# Nanobody swaps against a Chloroflexota DUF1059 protein

The target was a DUF1059 domain-containing protein from Chloroflexota, possibly a single domain of it. The modelled site spanned two loops and the helix ends beside them.

Target sequence: MVRFVRCNALLSLALDASGKGCRYVAKGDSDDDVLKDMSSHLESVHGVDPSGQKETILASTKTHGS

Starting nanobody (VHH): QVQLVETGGGSVQAGDSLTLSCAASERIDSVALEGWYRQVPGKEREPVAALGIYNGKTNYADSVEGRFTISRDNAKNTMYLRMSSLKPEDTAVYYCAADSLGYHHGVYHYWGQGTQVTVSS

Structure prediction before any mutation:
């Protein structure tokens, strides 16, 4: 079972490092994996504080496949 | 109800500089990302610049990289877009915008009504 969240579900203004709208997807087998993945992405690429966003990220996280 | 208000638009000549400002009518809690979009009539809005509030990380559309600078004055709660070396193709309505995360455990997006920038050759 794959859990995922799209960056553009959280940040409508996000641009990636190549100057395009961000299409990053955080994925994992668990919500903890997705949270770690998206938190790292938000901070390093967009300069967004990942702390205090846990509930918001998880509320936007969905199950893909099976 | 929160509104973002853009100011500073106008008509200038190619090569000129112009600075846009964006202020909120009320404080927006938990702002994560602020930025600018622009729209030419009949086309979709396109992103121009984004600023991450936590550490000031900036990203720019390729078409404006090196010419435009996004910044923020935290004391005034105001965002700016400094536009240098303006070209006729920069002519558009410019919208400021903000993404709020974690406020009431939700995702919120805020937009201004736009300010016209016209660059003559």
């Amino acid at each position: 079972m794959v859990r995922f969240v799209r960056c553009n579900a959280l940040l409508s203004l996000a641009l990636d490092a190549s100057g395009k709208g961000c299409r990053y997807v955080a994925k994992g087998d668990s919500d903890d994996d997705v949270l770690k993945d998206m938190s790292s992405h938000l901070e390093s690429v967009h300069g967004v504080d990942p702390s205090g966003q846990k509930e918001t990220i998880l509320a936007s996280t969905k199950t893909h496949g099976s | 109800q929160v509104q973002l208000v853009e100011t500073g638009g106008g008509s200038v000549q190619a090569g000129d500089s112009l600075t846009l400002s964006c202020a909120a009518s009320e404080r927006i809690d938990s702002v994560a990302l602020e930025g600018w979009y622009r729209q030419v009539p009949g086309k979709e809005r396109e992103p121009v610049a984004a600023l991450g509030i936590y550490n000031g990380k900036t990203n720019y559309a390729d078409s404006v990289e090196g010419r435009f600078t996004i910044s923020r004055d935290n004391a005034k709660n105001t965002m700016y877009l400094r536009m240098s070396s303006l070209k006729p193709e920069d002519t558009a309505v410019y919208y400021c915008a903000a993404d709020s995360l974690g406020y009431h455990h939700g995702v919120y997006h805020y937009w201004g009504q736009g300010t016209q920038v016209t660059v003559s050759s």

Every structure and binding outcome here was computed rather than measured. A script chose each round's swaps and applied them to the current lead, the best design up to that point. Residues are numbered sequentially along each chain, without an antibody numbering scheme.

## Round 1: A50V+D99S

Engineered into the starting nanobody, A50V+D99S was predicted to loosen binding greatly. Binder D99 in CDR3 had hydrogen-bonded to target S12 and the backbone of S12 and L13, while A50 in CDR2 grazed target L13 and L15. The variant could not be placed reliably. Serine may have been too short for those bonds, or valine too bulky.

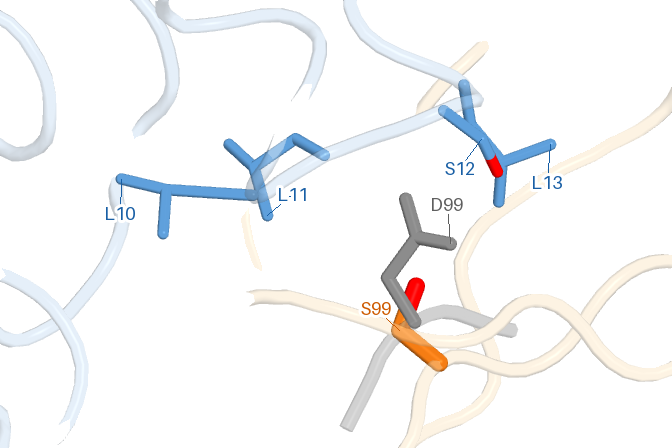
D99S overlaid on the earlier pose, with the old side chain gray, the new one orange and target L10 to L13 blue. These views use one predicted model apiece and draw its polar contacts as dashes; only those that persist from model to model count as bonds in the text.

## Round 2: N55T+D99N

Introduced into this binder, N55T+D99N was a predicted improvement and became the current lead. Binder N99 kept aspartate's hydrogen bonds without its charge, which may suit a position beside target leucines. In CDR2, T55 added a backbone bond with target G47. Binder G52 and N59 gained bonds to the target backbone at H46 and L15, and binder Y37 switched its bond from target S12 to L13. Neither swap was tested alone.

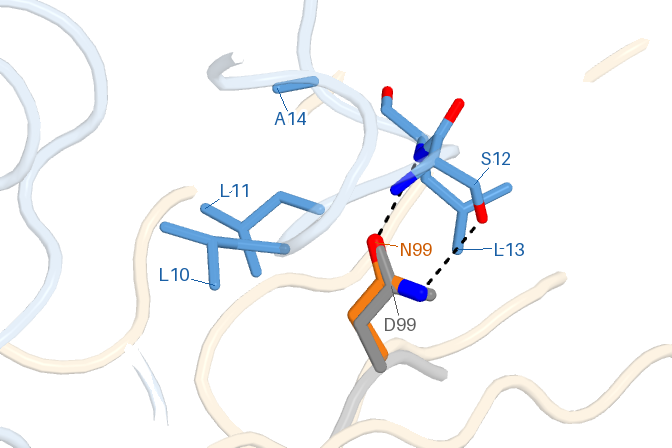
D99N beside target L10 to A14.

## Round 3: V31D+H109Q

When V31D+H109Q was applied, predicted binding went up, and both swaps were carried forward. In CDR1, V31 had lacked a lasting contact, whereas D31 hydrogen-bonded to target Q53. In CDR3, H109 had only brushed target S12 in the current lead; Q109 bonded to it and rested against target L13. These polar pairings plausibly outweighed the losses, which included a bond from binder N99 to target S12.

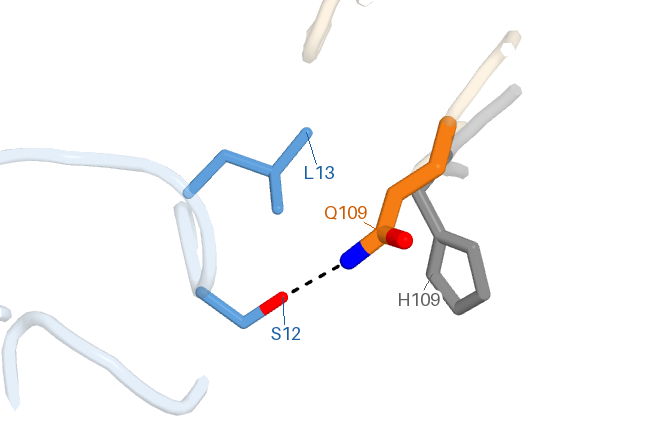
H109Q with target S12 and L13.

## Round 4: S100A+Y103G

After S100A+Y103G in CDR3, the binder showed a gain in predicted affinity and became the current lead. Binder Y103 had made no stable contact, but the G103 backbone hydrogen-bonded to target Q53 and T56. Glycine's flexibility may have let the loop approach them. Binder A100, like the serine before it, only skimmed target L11, leaving its contribution unclear.

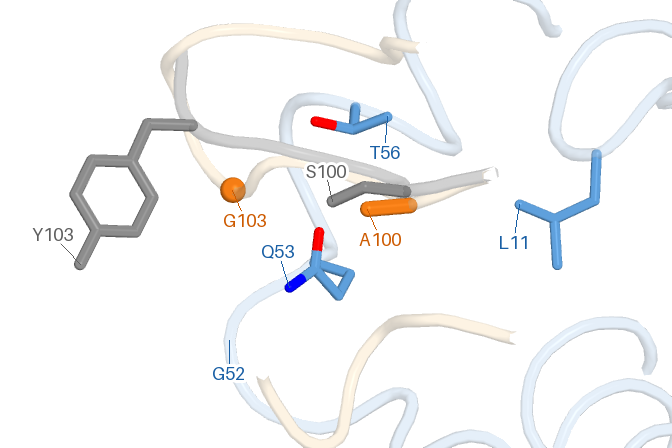
S100A+Y103G near target L11, G52, Q53 and T56.

## Round 5: T55Q+L101Y

Here T55Q+L101Y was examined. Predicted binding was sharply diminished, and no dependable complex emerged. Binder L101 in CDR3 had nestled against target L11, L42 and Q53, and binder T55 against target G47. Tyrosine may have overfilled the leucine's space, although the longer glutamine could also have contributed.

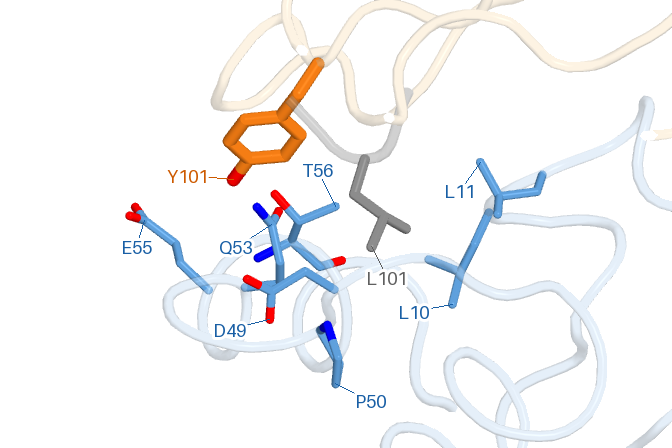
L101Y overlaid on the earlier pose, among target residues including L10, L11, Q53 and T56.

## Round 6: Y54H+L101Q

Built into the current lead, Y54H+L101Q loosened modelled binding substantially. In CDR2, H54 retained tyrosine's contacts with target E43, G47, V48 and D49 and added a hydrogen bond to E43. Binder Q101 traded contact with target L11, L42 and Q53 for bonds to target G52 and T56. The new bonds, which compete with water, may not have repaid the lost hydrophobic contact.

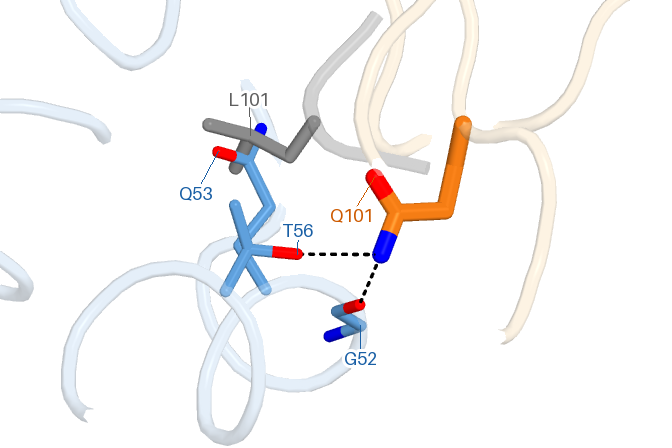
L101Q with target G52, Q53 and T56, the old binder overlaid on the new pose.

## Round 7: Y54W+G103D

Introduced together, Y54W+G103D was a major setback for predicted binding. The nanobody shifted, with W54 meeting target S60 and K62 instead of E43 and G47 to D49. Binder D103 lost glycine's bonds to target Q53 and T56. Either the larger ring or the less flexible, charged aspartate could have disturbed the fit.

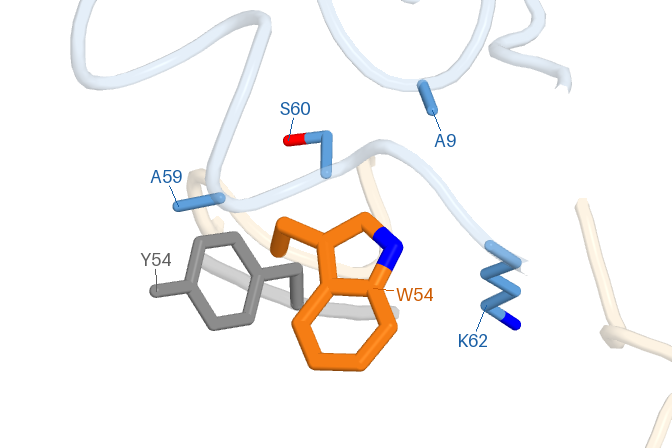
Y54W with target A9, A59, S60 and K62, the old binder overlaid on the new pose.

## Round 8: T55Y+G103Y

With T55Y+G103Y applied, computed binding went down steeply. Binder Y55 kept the bond with target G47 and reached target E43 and V48, but binder Y54 lost E43, suggesting competition between the rings. Restoring binder Y103 removed the bonds to target Q53 and T56, and binder L101 parted from target L42.

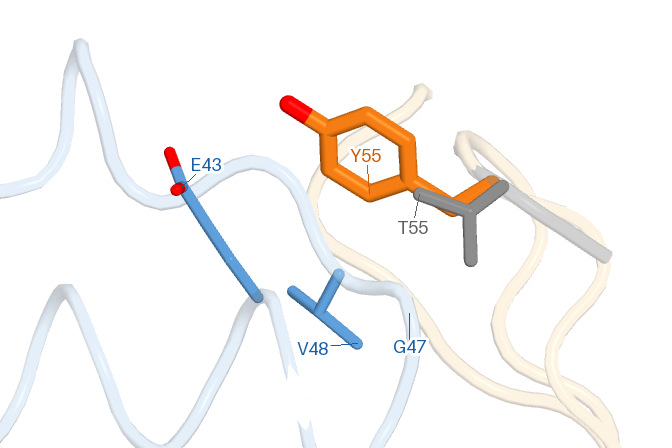
T55Y beside target E43, G47 and V48.

## Round 9: S30W+L51N

After S30W+L51N, the binder showed a large loss in predicted affinity and could not be positioned with confidence. S30 in CDR1 had shared a backbone bond with target D49, while L51 in CDR2 scarcely reached target H46. Tryptophan might have crowded the interface, or polar asparagine might have weakened CDR2's internal support.

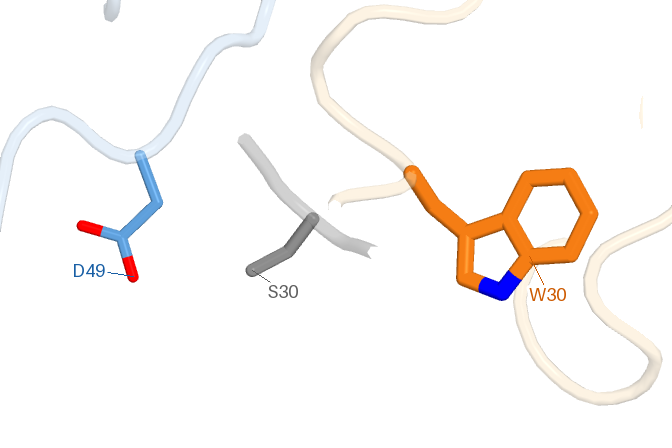
S30W near target D49.

## Round 10: K57N+L101I

This round examined K57N+L101I. Predicted binding was diminished. In CDR2, N57 replaced lysine's contact with target H46 by a bond to the target V45 backbone. Binder I101 kept leucine's partners and added target T56. The contacts did not clearly explain the decline.

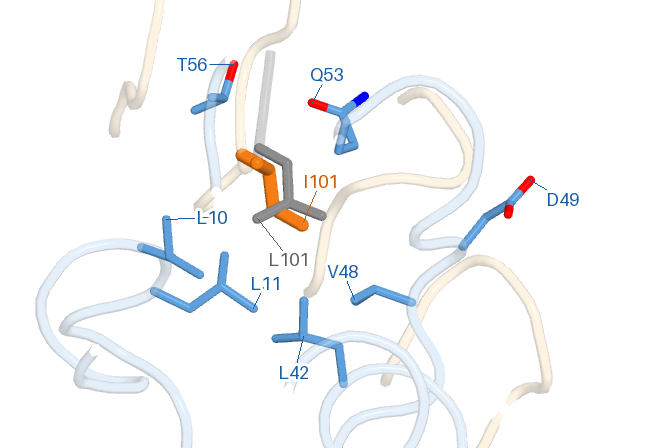
L101I among target residues including L11, L42, Q53 and T56.

## Round 11: D31V+T55N

Engineered into the current lead, the reversions D31V+T55N loosened predicted binding. Binder N55 held target G47 just as threonine had, but nonpolar V31 could not bond to target Q53. Binder S30 also lost its bond to target D49, and binder G103 its bond to Q53. The contacts pointed toward position 31 as the likelier cause.

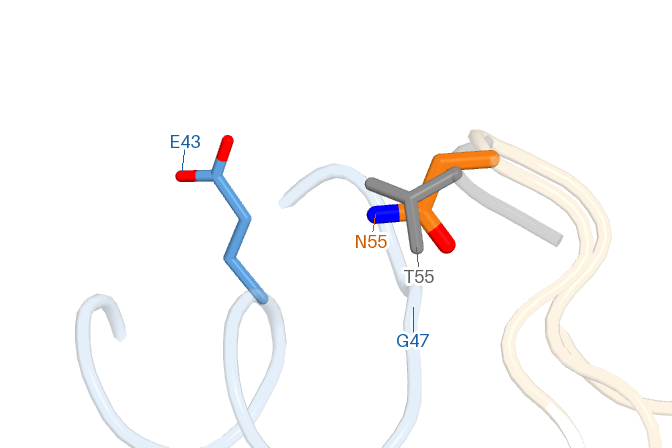
T55N beside target E43 and G47.

## Round 12: S30N+G103P

Introduced into this binder, S30N+G103P was a predicted setback. Binder N30 preserved the backbone bond with target D49, whereas P103 lost the bonds to target Q53 and T56. Proline restricts the backbone and lacks an amide hydrogen, either of which could have mattered. A new bond from binder G102 to target T56 apparently did not compensate.

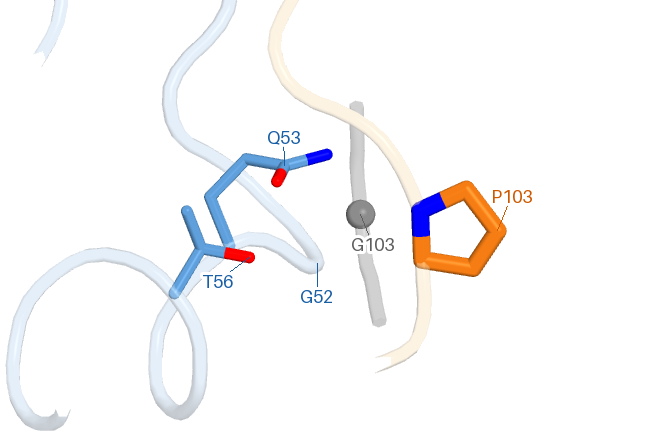
G103P near target G52, Q53 and T56.

## Round 13: D31E+L101G

When D31E+L101G was applied, expected binding went down. Binder E31 lay against target Q53 but bonded to it through the backbone instead of the carboxylate. Lacking a side chain, binder G101 lost target L42 and only grazed L10, L11, Q53 and T56. Binder G103 and V107 also lost contacts, suggesting that leucine had helped seat CDR3.

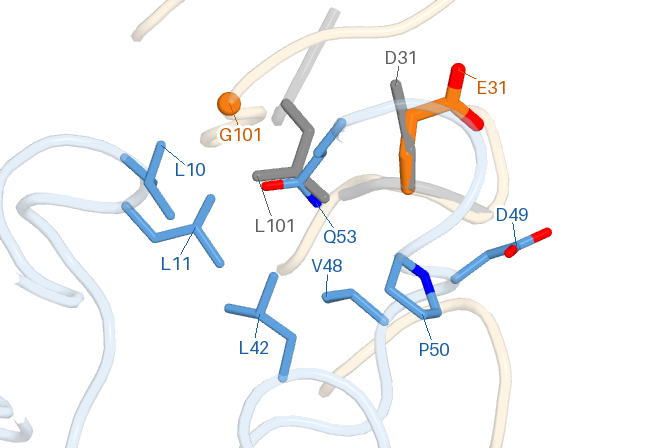
D31E+L101G among target residues including L10, L11, L42 and Q53.

## Round 14: L51F+K57R

After L51F+K57R, predicted affinity fell far below that of the current lead. Binder F51 lost leucine's faint contact with target H46, and R57 only skirted that histidine, where lysine had rested against it. The backbone bond from binder G52 to H46 also disappeared. The larger side chains may have displaced CDR2.

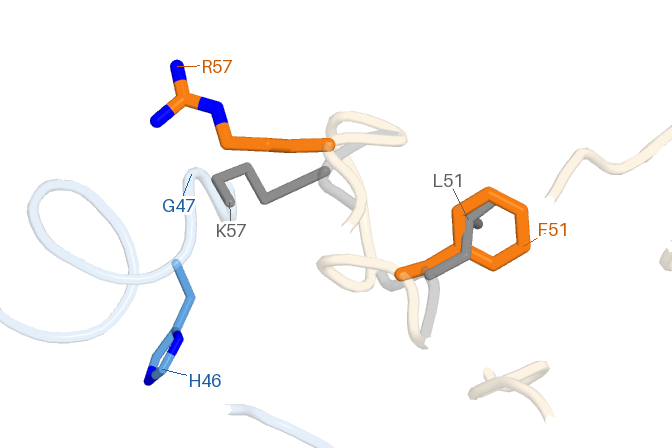
L51F+K57R with target H46 and G47, the old binder overlaid on the new pose.

## Round 15: G52A+Q109A

Here G52A+Q109A was tested. Modelled binding was greatly diminished. Binder A52 touched target G47 but lost glycine's backbone bond with target H46, perhaps because even a methyl group held the chains apart. Binder A109 gave up the bond to target S12 and the contact with L13, so the hold on both target loops suffered.

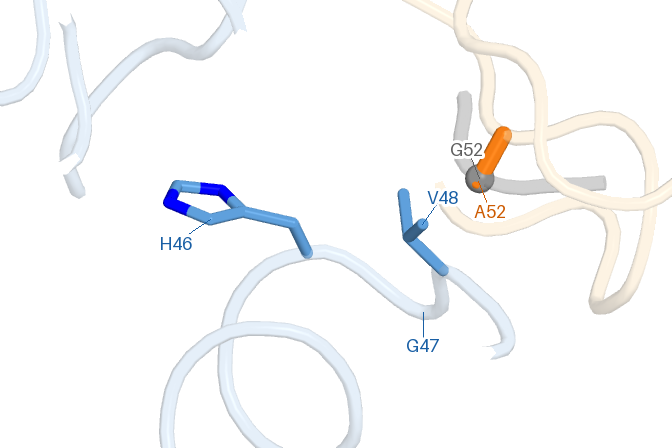
G52A beside target H46, G47 and V48.

## Round 16: L33R+N99D

Built into the current lead, L33R+N99D loosened predicted binding. In CDR1, R33 retained contact with target L11, L13 and A14, adding V48 and a bond to the L13 backbone. Binder D99 matched asparagine's contacts. However, binder Y37, K57 and N59 lost packing against target L13, H46 and L15, respectively. Placing charges against this hydrophobic stretch may also have been costly.

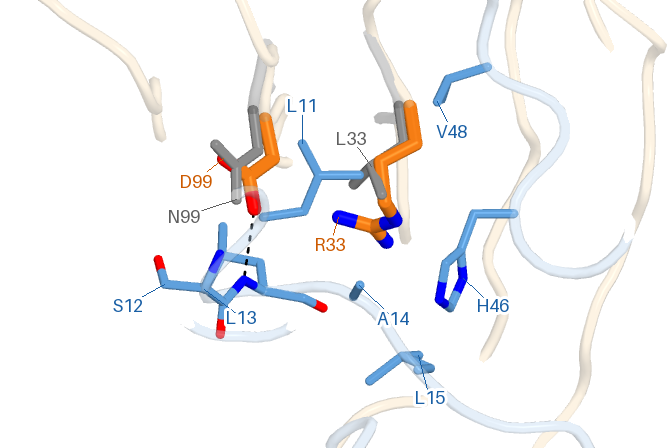
L33R+N99D with target L11 to L15, H46 and V48.

## Round 17: G52M+L101N

Introduced together, G52M+L101N was a severe setback for predicted binding, leaving no trustworthy pose. Methionine added bulk where binder G52 had met the target H46 backbone, and asparagine put a polar group where binder L101 had touched target leucines. Either could have been responsible.

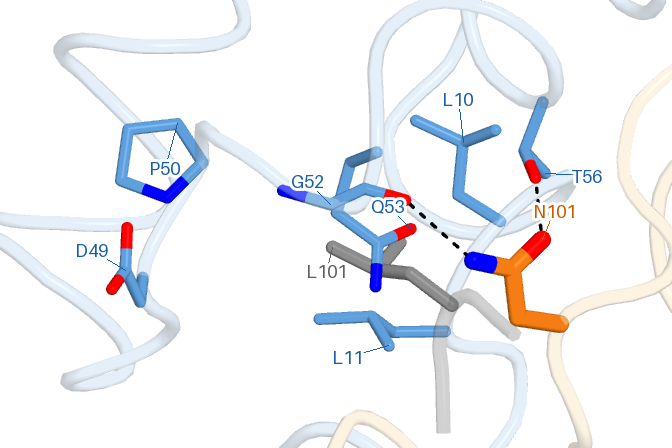
L101N among target residues including L10, L11, Q53 and T56.

## Round 18: A50F+T55I

With A50F+T55I applied, computed binding dropped steeply, and the nanobody's placement became uncertain. Binder A50 had fitted against target L15, where a phenyl ring may have lacked room. Isoleucine also removed the hydroxyl of binder T55 beside target G47, so the cause remained unresolved.

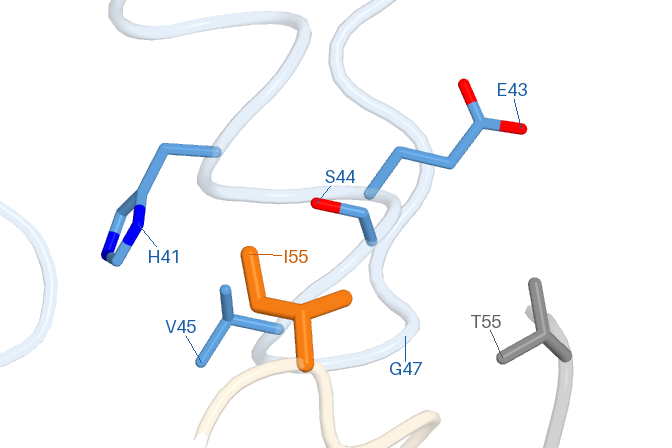
T55I overlaid on the earlier pose, near target H41, E43, S44, V45 and G47.

## Round 19: S30N+T55N

After S30N+T55N, the binder showed rough parity in predicted affinity with the current lead, which was retained. Binder N30 and N55 kept their bonds with target D49 and G47, plausibly because these used only backbone atoms. This tolerance suggested that D99N, D31V and G103P had mattered more than their partner swaps in rounds 2, 11 and 12.

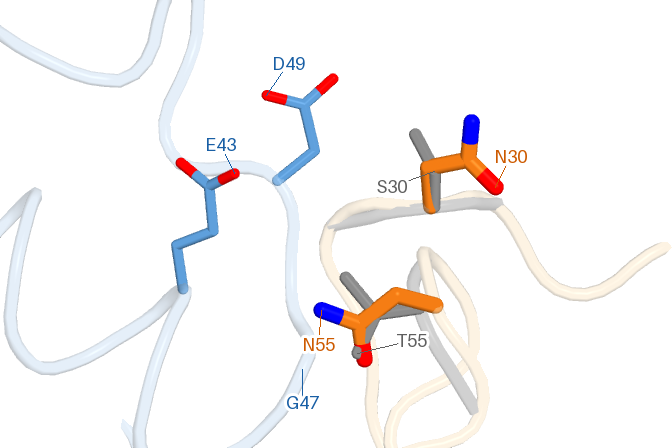
S30N+T55N with target E43, G47 and D49.

## Final design: V31D+N55T+D99N+S100A+Y103G+H109Q

The round 4 design was the best overall. It was predicted to bind far better than the starting nanobody, with a confidently modelled interface.

Final sequence: QVQLVETGGGSVQAGDSLTLSCAASERIDSDALEGWYRQVPGKEREPVAALGIYTGKTNYADSVEGRFTISRDNAKNTMYLRMSSLKPEDTAVYYCAANALGGHHGVYQYWGQGTQVTVSS

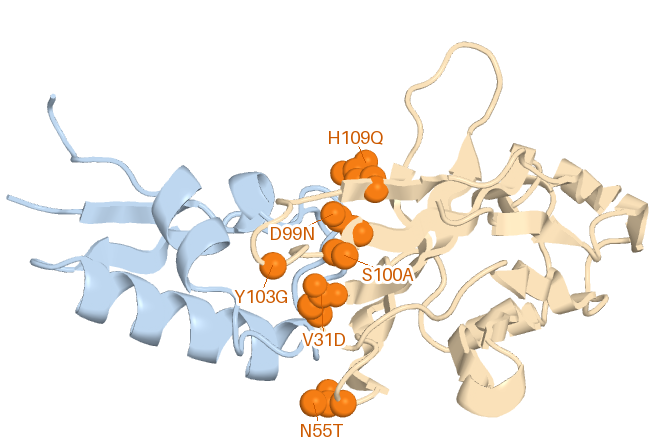
The final complex, with the target pale blue, the binder pale orange and side chains changed from the start as orange spheres.

## What the predictions favored

Along target L10 to L15, the predictions favored hydrophobic contact combined with neutral hydrogen-bonding groups. Binder L33, A50 and V107, with framework Y37, P47 and W111, covered the target's leucines, while the amides of binder N99 and Q109 bonded to the target's S12 and L13 segment.

Around target H46 to D49, they favored close backbone pairing through binder S30, G52, Y54 and T55, with K57 alongside. Asparagine was tolerated at binder positions 30 and 55. Toward target Q53 and T56, the preferred binder had a short acid at 31 and glycine at 103, with leucine at 101 bridging to target L11 and L42.

The predictions argued against extra bulk at binder positions 50 and 52, large or hydrophobic residues at 55, paired charges at 33 and 99, and replacing L51, Y54, K57, L101, G103 or Q109. Because swaps always came in pairs, these individual preferences remained inferences. Added hydrogen bonds did not ensure better predicted binding, particularly when hydrophobic contact or backbone pairing was lost in exchange.